Q: The target is a putative pterin-4-alpha-carbinolamine dehydratase from Halobacteria: MPELLSDEEIRRRLPDGWERDGDEIVREYGFDDYLEGVAFAGEAGEIAQEEFHHPEMVIRYKEIEVRFTTHDAGGITERDLNLSEAFDELFEDEFGGGA

The starting binder is a nanobody: QVQLVETGGGLVQPGGSLRLSCTASGFTGTVLVMRWVRQAPGKGLEWLSGIFRVGGIITYADSVKGRFTISRDNAKNTLYLQMNSLQPDDTAVYFCAAYERYRDPSTGRLVFESYWGQGTQVTVSS

The predicted pose of the binder on its target:
């Protein structure tokens, strides 16, 4: 069972670009092209499915909002931080440079 | 060992066409996207096009939309770039790139890795 992270652990470990919103962490990813955003959401969704830990994702025009929490734990756990890092790596490697 | 090998470059007259191929081998994980990128003499890398595994989504840079077409033959594990209406400023080395995701068996974490081919020269001149 994943354990809730303390407020201090979250502050220390929250990746750049992510913000805490109560029991969730949230980031918006920006894109130069609408379809790049859709592709990101699809690839990110497959990562989430492989890890069996699913965020809320909102597809907006050239923006993808992602929110993580661990419902069973009632807050933010290691699983949320690990996936936030994986999503960030996907974004920076494949989308963030505007290739 | 991952290998990407581009072929099909060469000399072509303005207005002409070429088809580049990139044969890929050695992946052990999931290839998330394959891309074509070029580098003109004295310039930086310019992203041209990509094809994503999820949904087969295809993207193009504005500079090549309508002239270049990316495609993939999964049976041959080969990525293509059909280049039409070529002009002198399309002269560049063209690279194939791939982005792979796999799980590191020793740590259990996801690992992301990029691979690049050696490039193939395309020269557009009278």
């Amino acid at each position: 069972m994943p354990e809730l992270l303390s407020d201090e652990e979250i502050r220390r470990r929250l990746p750049d670009g992510w913000e805490r919103d109560g029991d969730e962490i949230v980031r918006e990813y920006g894109f130069d092209d609408y379809l790049e955003g859709v592709a990101f959401a699809g690839e990110a969704g497959e990562i989430a499915q492989e890890e069996f830990h699913h965020p809320e994702m909102v597809i907006r025009y050239k923006e993808i909002e992602v929110r993580f929490t661990t419902h069973d734990a009632g807050g933010i756990t290691e699983r949320d931080l690990n996936l936030s890092e994986a999503f960030d790596e996907l974004f920076e490697d494949e989308f963030g440079g505007g290739a | 060992q991952v290998q990407l090998v581009e072929t099909g470059g060469g000399l072509v007259q303005p207005g002409g066409s070429l088809r580049l191929s990139c044969t890929a081998s050695g992946f052990t994980g999931t290839v998330l996207v394959m891309r074509w990128v070029r580098q003109a003499p004295g310039k930086g890398l310019e992203w041209l096009s990509g094809i994503f595994r999820v949904g087969g989504i295809i993207t193009y840079a504005d500079s090549v939309k309508g002239r270049f077409t990316i495609s993939r033959d999964n049976a041959k594990n080969t990525l293509y770039l059909q280049m039409n209406s070529l002009q002198p400023d399309d002269t560049a080395v063209y690279f194939c790139a791939a982005y792979e995701r796999y799980r590191d068996p020793s740590t259990g974490r996801l690992v992301f890795e990029s691979y690049w081919g050696q490039g193939t020269q395309v020269t557009v001149s009278s």

With each chain numbered sequentially, not by an antibody scheme, how does the binder sit?

A: It lies against acidic helices. Binder Arg35, Arg53, Arg101, Arg103 and Arg109 form salt bridges with target glutamates, while binder Phe52, Ile57 and Phe112 cover hydrophobic patches. All structures and outcomes here are computed predictions, with no binding measured.

Q: Binder Ser114 only grazes target Glu94. Say we introduce S114T. Predicted gain, loss, or no real change in binding?

A: No real change. Thr114 hydrogen-bonds to Glu94, but a bond that competes with water may be worth little. The parent sequence, our best so far, remains the starting design.

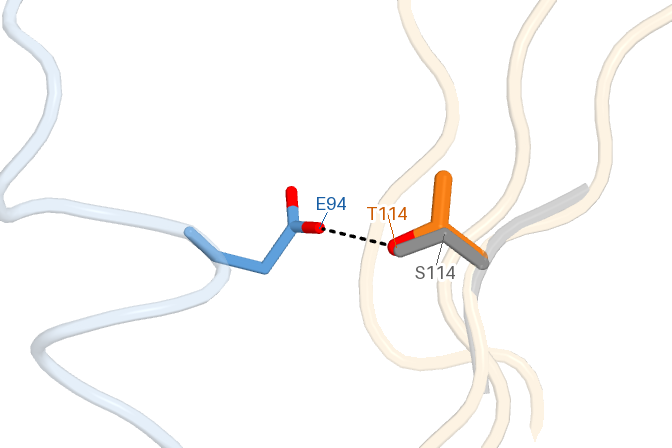
S114T beside target Glu94, with the old side chain gray, the new one orange and the target blue. Only one of the repeated predictions is pictured each time, with dashes for its possible hydrogen bonds; a bond that most other predictions lack is treated as absent in the text.

Q: Binder Tyr99 rests on target Asp93 and Glu94, hydrogen-bonding to Asp93. Is Y99L predicted to bind more strongly or weakly than the parent sequence?

A: Neither, it is about on par and is not kept. Leucine touches both residues without the hydrogen bond, suggesting that bond matters little in this setting.

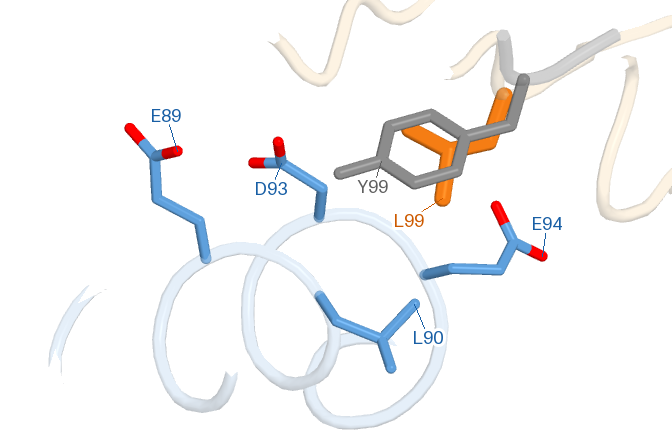
Y99L with target Glu89, Leu90, Asp93 and Glu94.

Q: Binder Phe52 sits against target Ala39 and Phe95. True or false: F52K boosts predicted affinity.

A: False; it stays level, and Phe52 remains. Lysine touches Phe95 and hydrogen-bonds to the target's Ala99 backbone, but binder Val54 and Ile57 give up some contacts. The gains and losses may cancel.

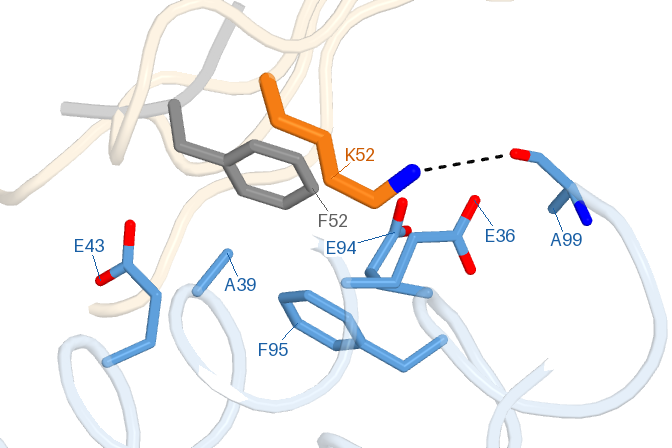
F52K with target residues including Ala39, Phe95 and Ala99.

Q: Binder Arg53 forms salt bridges with target Glu43 and Glu46, and binder Leu110 touches target Glu51. What does R53G/L110I do to predicted binding?

A: It brings a gain, and this variant becomes the parent sequence. Gly53 hardly reaches Glu43, Ile110 still meets Glu51, and binder Tyr99 now touches target Leu90. Those salt bridges appear dispensable, though this variant alone cannot assign credit to either edit.

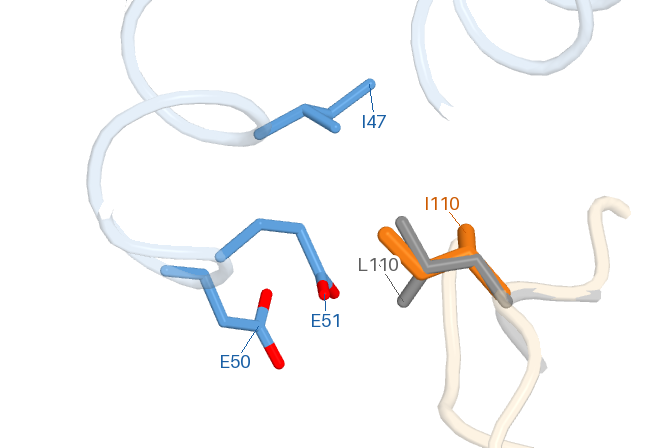
L110I with target Ile47, Glu50 and Glu51.

Q: Binder Val111 makes no lasting contact with the target. Is V111A a stronger or weaker binder in the model?

A: Stronger, so the edit is carried forward. Alanine makes no consistent contact either, so the contacts do not explain the improvement.

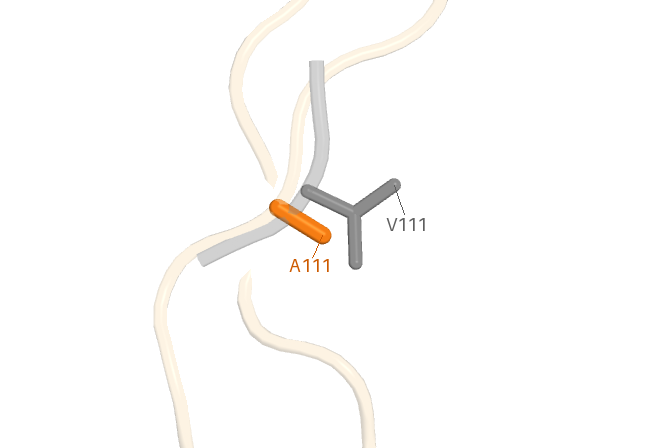
V111A, with no target residue near enough to draw.

Q: Binder Arg35 holds target Glu94 through a salt bridge and a hydrogen bond to its backbone. True or false: R35Q raises expected affinity.

A: False; it goes down. Glutamine hydrogen-bonds to Glu94 but cannot form a salt bridge, so the positive charge probably matters here.

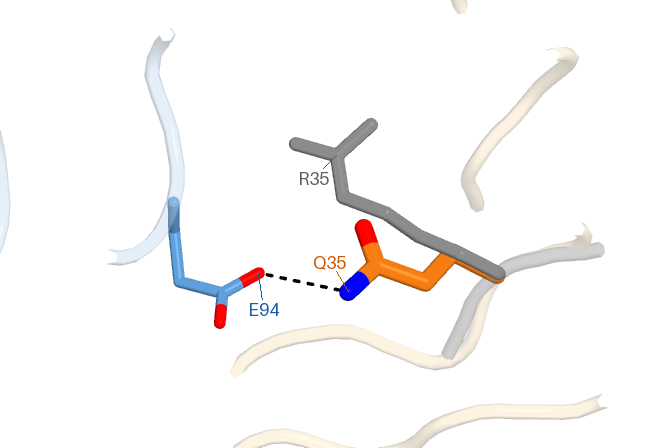
R35Q beside target Glu94.

Q: Binder Ile110 lies against target Glu50 and Glu51. Say we make I110N. Gain, loss, or no real change in computed binding?

A: A large loss. Asparagine hydrogen-bonds to Glu51, but the packing goes, and binder Phe112 loses target Leu90. A hydrophobic side chain against the glutamates' carbon stems seems to suit this spot better than a polar one.

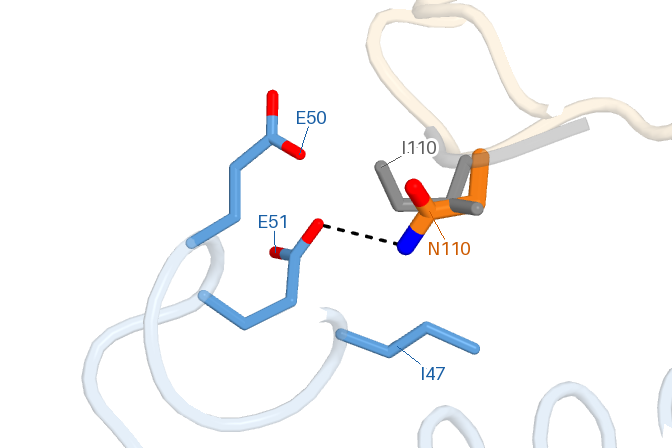
I110N with target Ile47, Glu50 and Glu51.

Q: Binder Val33 leans on target Glu94. Is V33G modelled as stronger or weaker than the parent sequence?

A: About the same, so valine stays. The Gly33 backbone hydrogen-bonds to Glu94, and binder Leu32 and Phe52 gain contacts. These may offset losses elsewhere, including hydrogen bonds from binder Val54 and Tyr99.

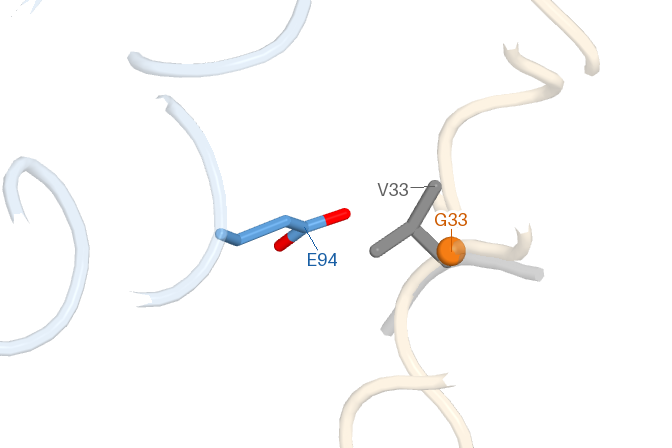
V33G beside target Glu94.

Q: Back to binder Ile110, against target Glu50 and Glu51. True or false: restoring leucine with I110L improves predicted affinity.

A: False; it falls. Leucine keeps both contacts and adds target Ile47, yet binder Phe112 loses target Leu90. This isolates a benefit of isoleucine, whose branch near the backbone may better support the surrounding loop.

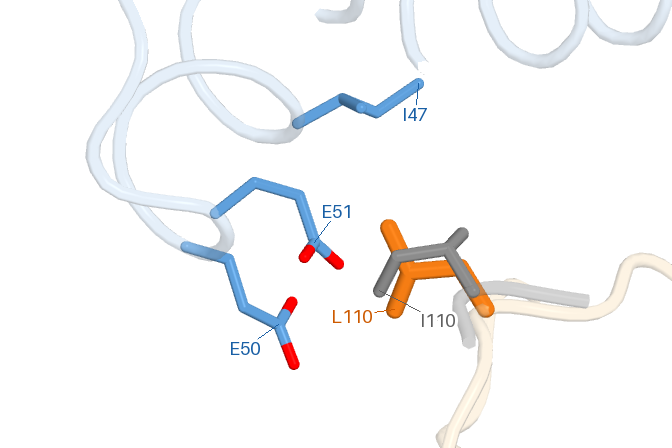
I110L with target Ile47, Glu50 and Glu51.

Q: Binder Tyr99 now touches target Leu90 as well as Asp93 and Glu94. Say we put Y99L into this parent sequence. What happens to predicted binding?

A: A loss. Leucine keeps Asp93 and Glu94 but lacks the hydrogen bond and the Leu90 contact, and binder Phe112 leaves target Ala86. The edit is neutral in the starting design, perhaps because tyrosine has no Leu90 contact to lose there.

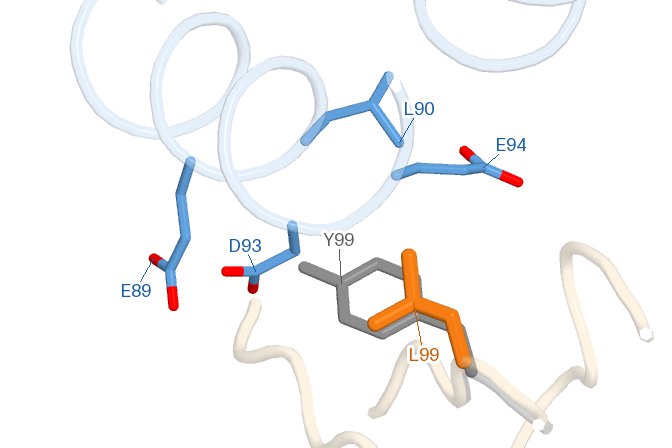
Y99L near target Glu89, Leu90, Asp93 and Glu94.

Q: Y99L/I110L replaces both that tyrosine and the isoleucine on target Glu50 and Glu51. Is the predicted binding stronger or weaker?

A: Much weaker. Leu99 again misses target Leu90 and the Asp93 hydrogen bond, while Leu110 adds target Ile47. Each edit is unfavorable alone in this parent sequence, and their costs appear to accumulate.

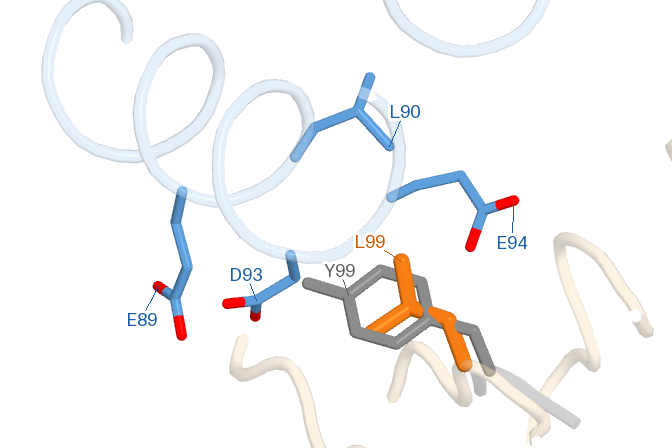
The Y99L edit of this pair, with target Glu89, Leu90, Asp93 and Glu94.

Q: Binder Arg101 pairs with target Glu46 and Glu50 and touches Ile47, while binder Tyr99 spans target Leu90, Asp93 and Glu94. True or false: Y99N/R101H increases computed affinity.

A: False; it drops sharply. The binder cannot be placed reliably, so its new contacts are unknown. Losing a large aromatic ring and a dependable positive charge may remove important anchors, but the two effects cannot be separated.

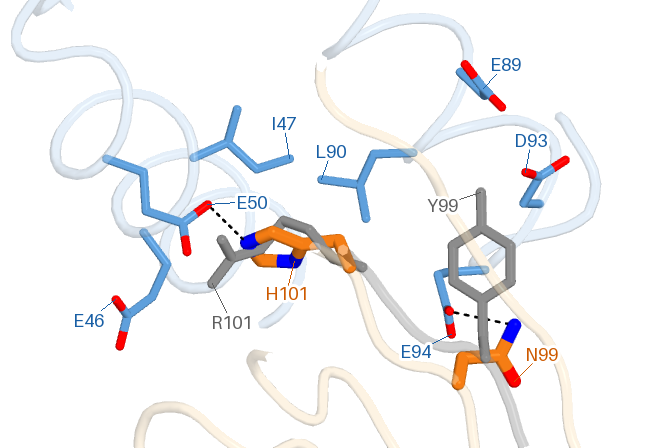
Y99N/R101H with target residues including Glu46, Glu50, Leu90 and Asp93.

Q: Binder Phe52 meets target Ala39 and Phe95, and the binder's Gly53 backbone now hydrogen-bonds to target Glu43. With F52Y/G53R, is a gain, a loss, or no real change predicted?

A: A loss. Tyr52 keeps the ring's contacts and Arg53 regains salt bridges to target Glu43 and Glu46, but binder Val54, Tyr99 and Phe112 each lose some packing. The pair may shift how the binder sits, and either edit could be responsible.

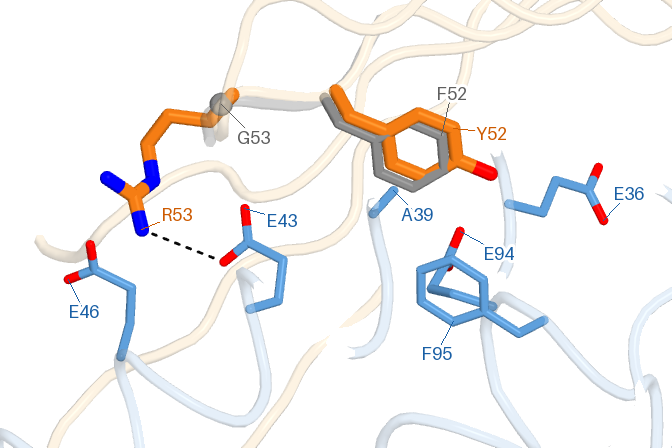
F52Y/G53R with target residues including Ala39, Glu43, Glu46 and Phe95.

Q: Binder Leu32 rests against target Glu43. Is L32I expected to be a stronger or weaker binder?

A: Stronger, and it becomes the parent sequence. Isoleucine keeps Glu43 and also reaches target Leu90. Its different branching probably covers more hydrophobic surface with no increase in size.

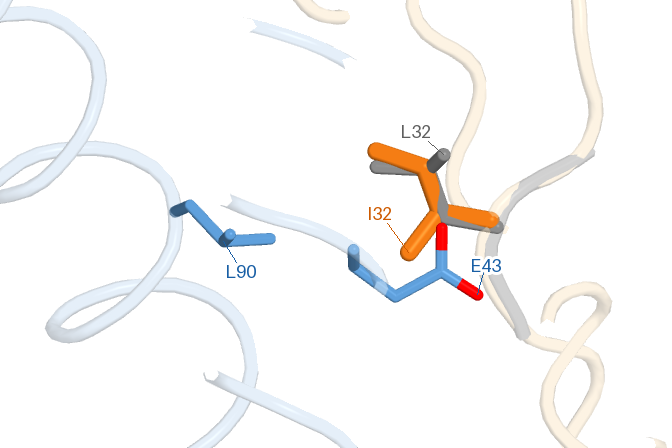
L32I with target Glu43 and Leu90.

Q: Binder Phe52 still touches target Ala39 and Phe95, and binder Ile110 touches target Glu50 and Glu51. True or false: F52Y/I110L lifts modelled affinity.

A: False; it declines. Tyr52 keeps the same partners and Leu110 adds target Ile47, but binder Arg109 and Phe112 lose packing against target Asn82 and Leu90, respectively. I110L could account for the decline, so the effect of F52Y remains uncertain.

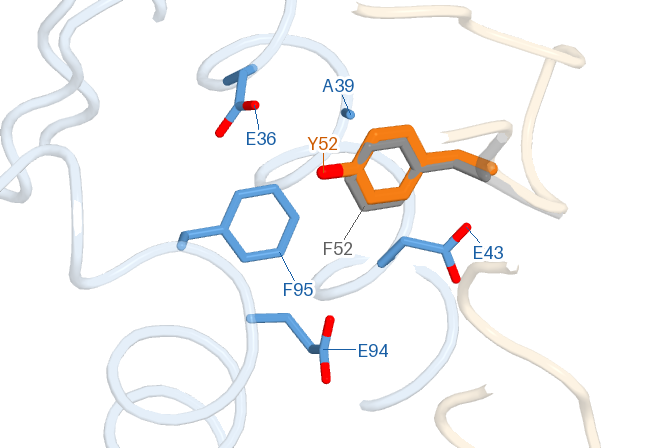
F52Y with target residues including Ala39 and Phe95.

Q: Y99H puts a smaller ring in place of the binder tyrosine covering target Leu90, Asp93 and Glu94. Stronger or weaker in the prediction?

A: Far weaker. Histidine touches and hydrogen-bonds to Glu94 alone. Binder Arg35 trades its Glu94 salt bridge for one with target Glu36, and binder Gly53 and Phe112 lose contacts. Tyrosine's reach may help hold the wider interface in place.

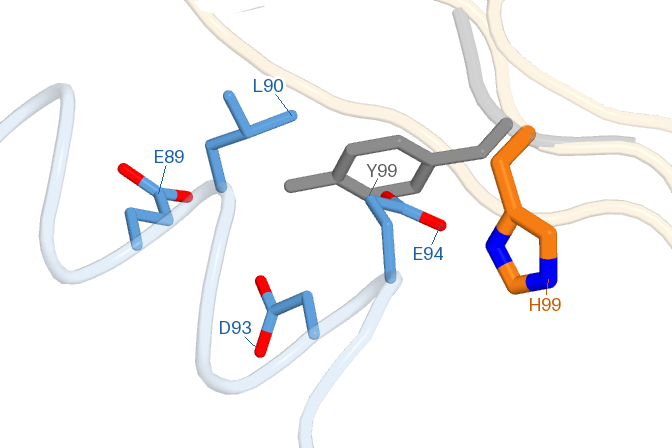
Y99H with target Glu89, Leu90, Asp93 and Glu94.

Q: Which design comes out best overall?

A: The one carrying L32I/R53G/L110I/V111A: QVQLVETGGGLVQPGGSLRLSCTASGFTGTVIVMRWVRQAPGKGLEWLSGIFGVGGIITYADSVKGRFTISRDNAKNTLYLQMNSLQPDDTAVYFCAAYERYRDPSTGRIAFESYWGQGTQVTVSS

It is predicted to be far better than the starting design, with moderate confidence in the modelled interface.

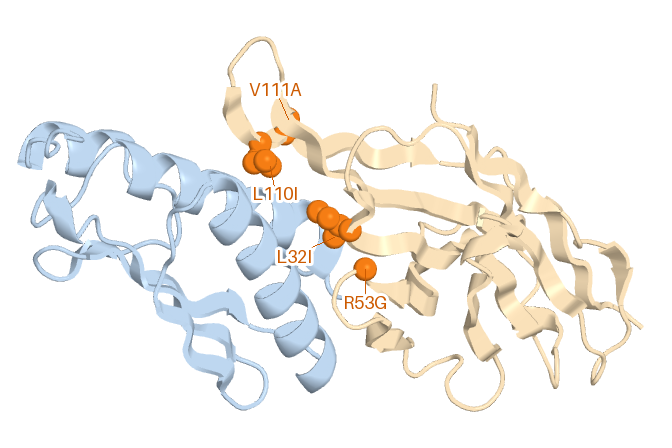
The final complex, with the target pale blue, the binder pale orange and the side chains that differ from the start as orange spheres.

Q: What does this target want from a binder?

A: The predictions favor well-placed positive charges combined with close hydrophobic packing. Binder Arg35 pairs with target Glu94 and does better than glutamine. Binder Arg101 and Arg103 engage target Glu50, and binder Arg109 engages target Glu85, though none of these three is tested alone.

They also favor covering target Leu90 with binder Ile32, Tyr99 and Phe112, along with isoleucine at binder position 110 and, for unclear reasons, alanine at 111. Binder Phe52, Val54 and Ile57 supply packing along the target helix from Leu35 to Glu46, where Gly53 needs only its backbone.

In this setting, the predictions argue against smaller residues at binder position 99, asparagine or leucine at 110, and removing the charge at 35. Even on so acidic a surface, extra salt bridges do not guarantee better predicted binding.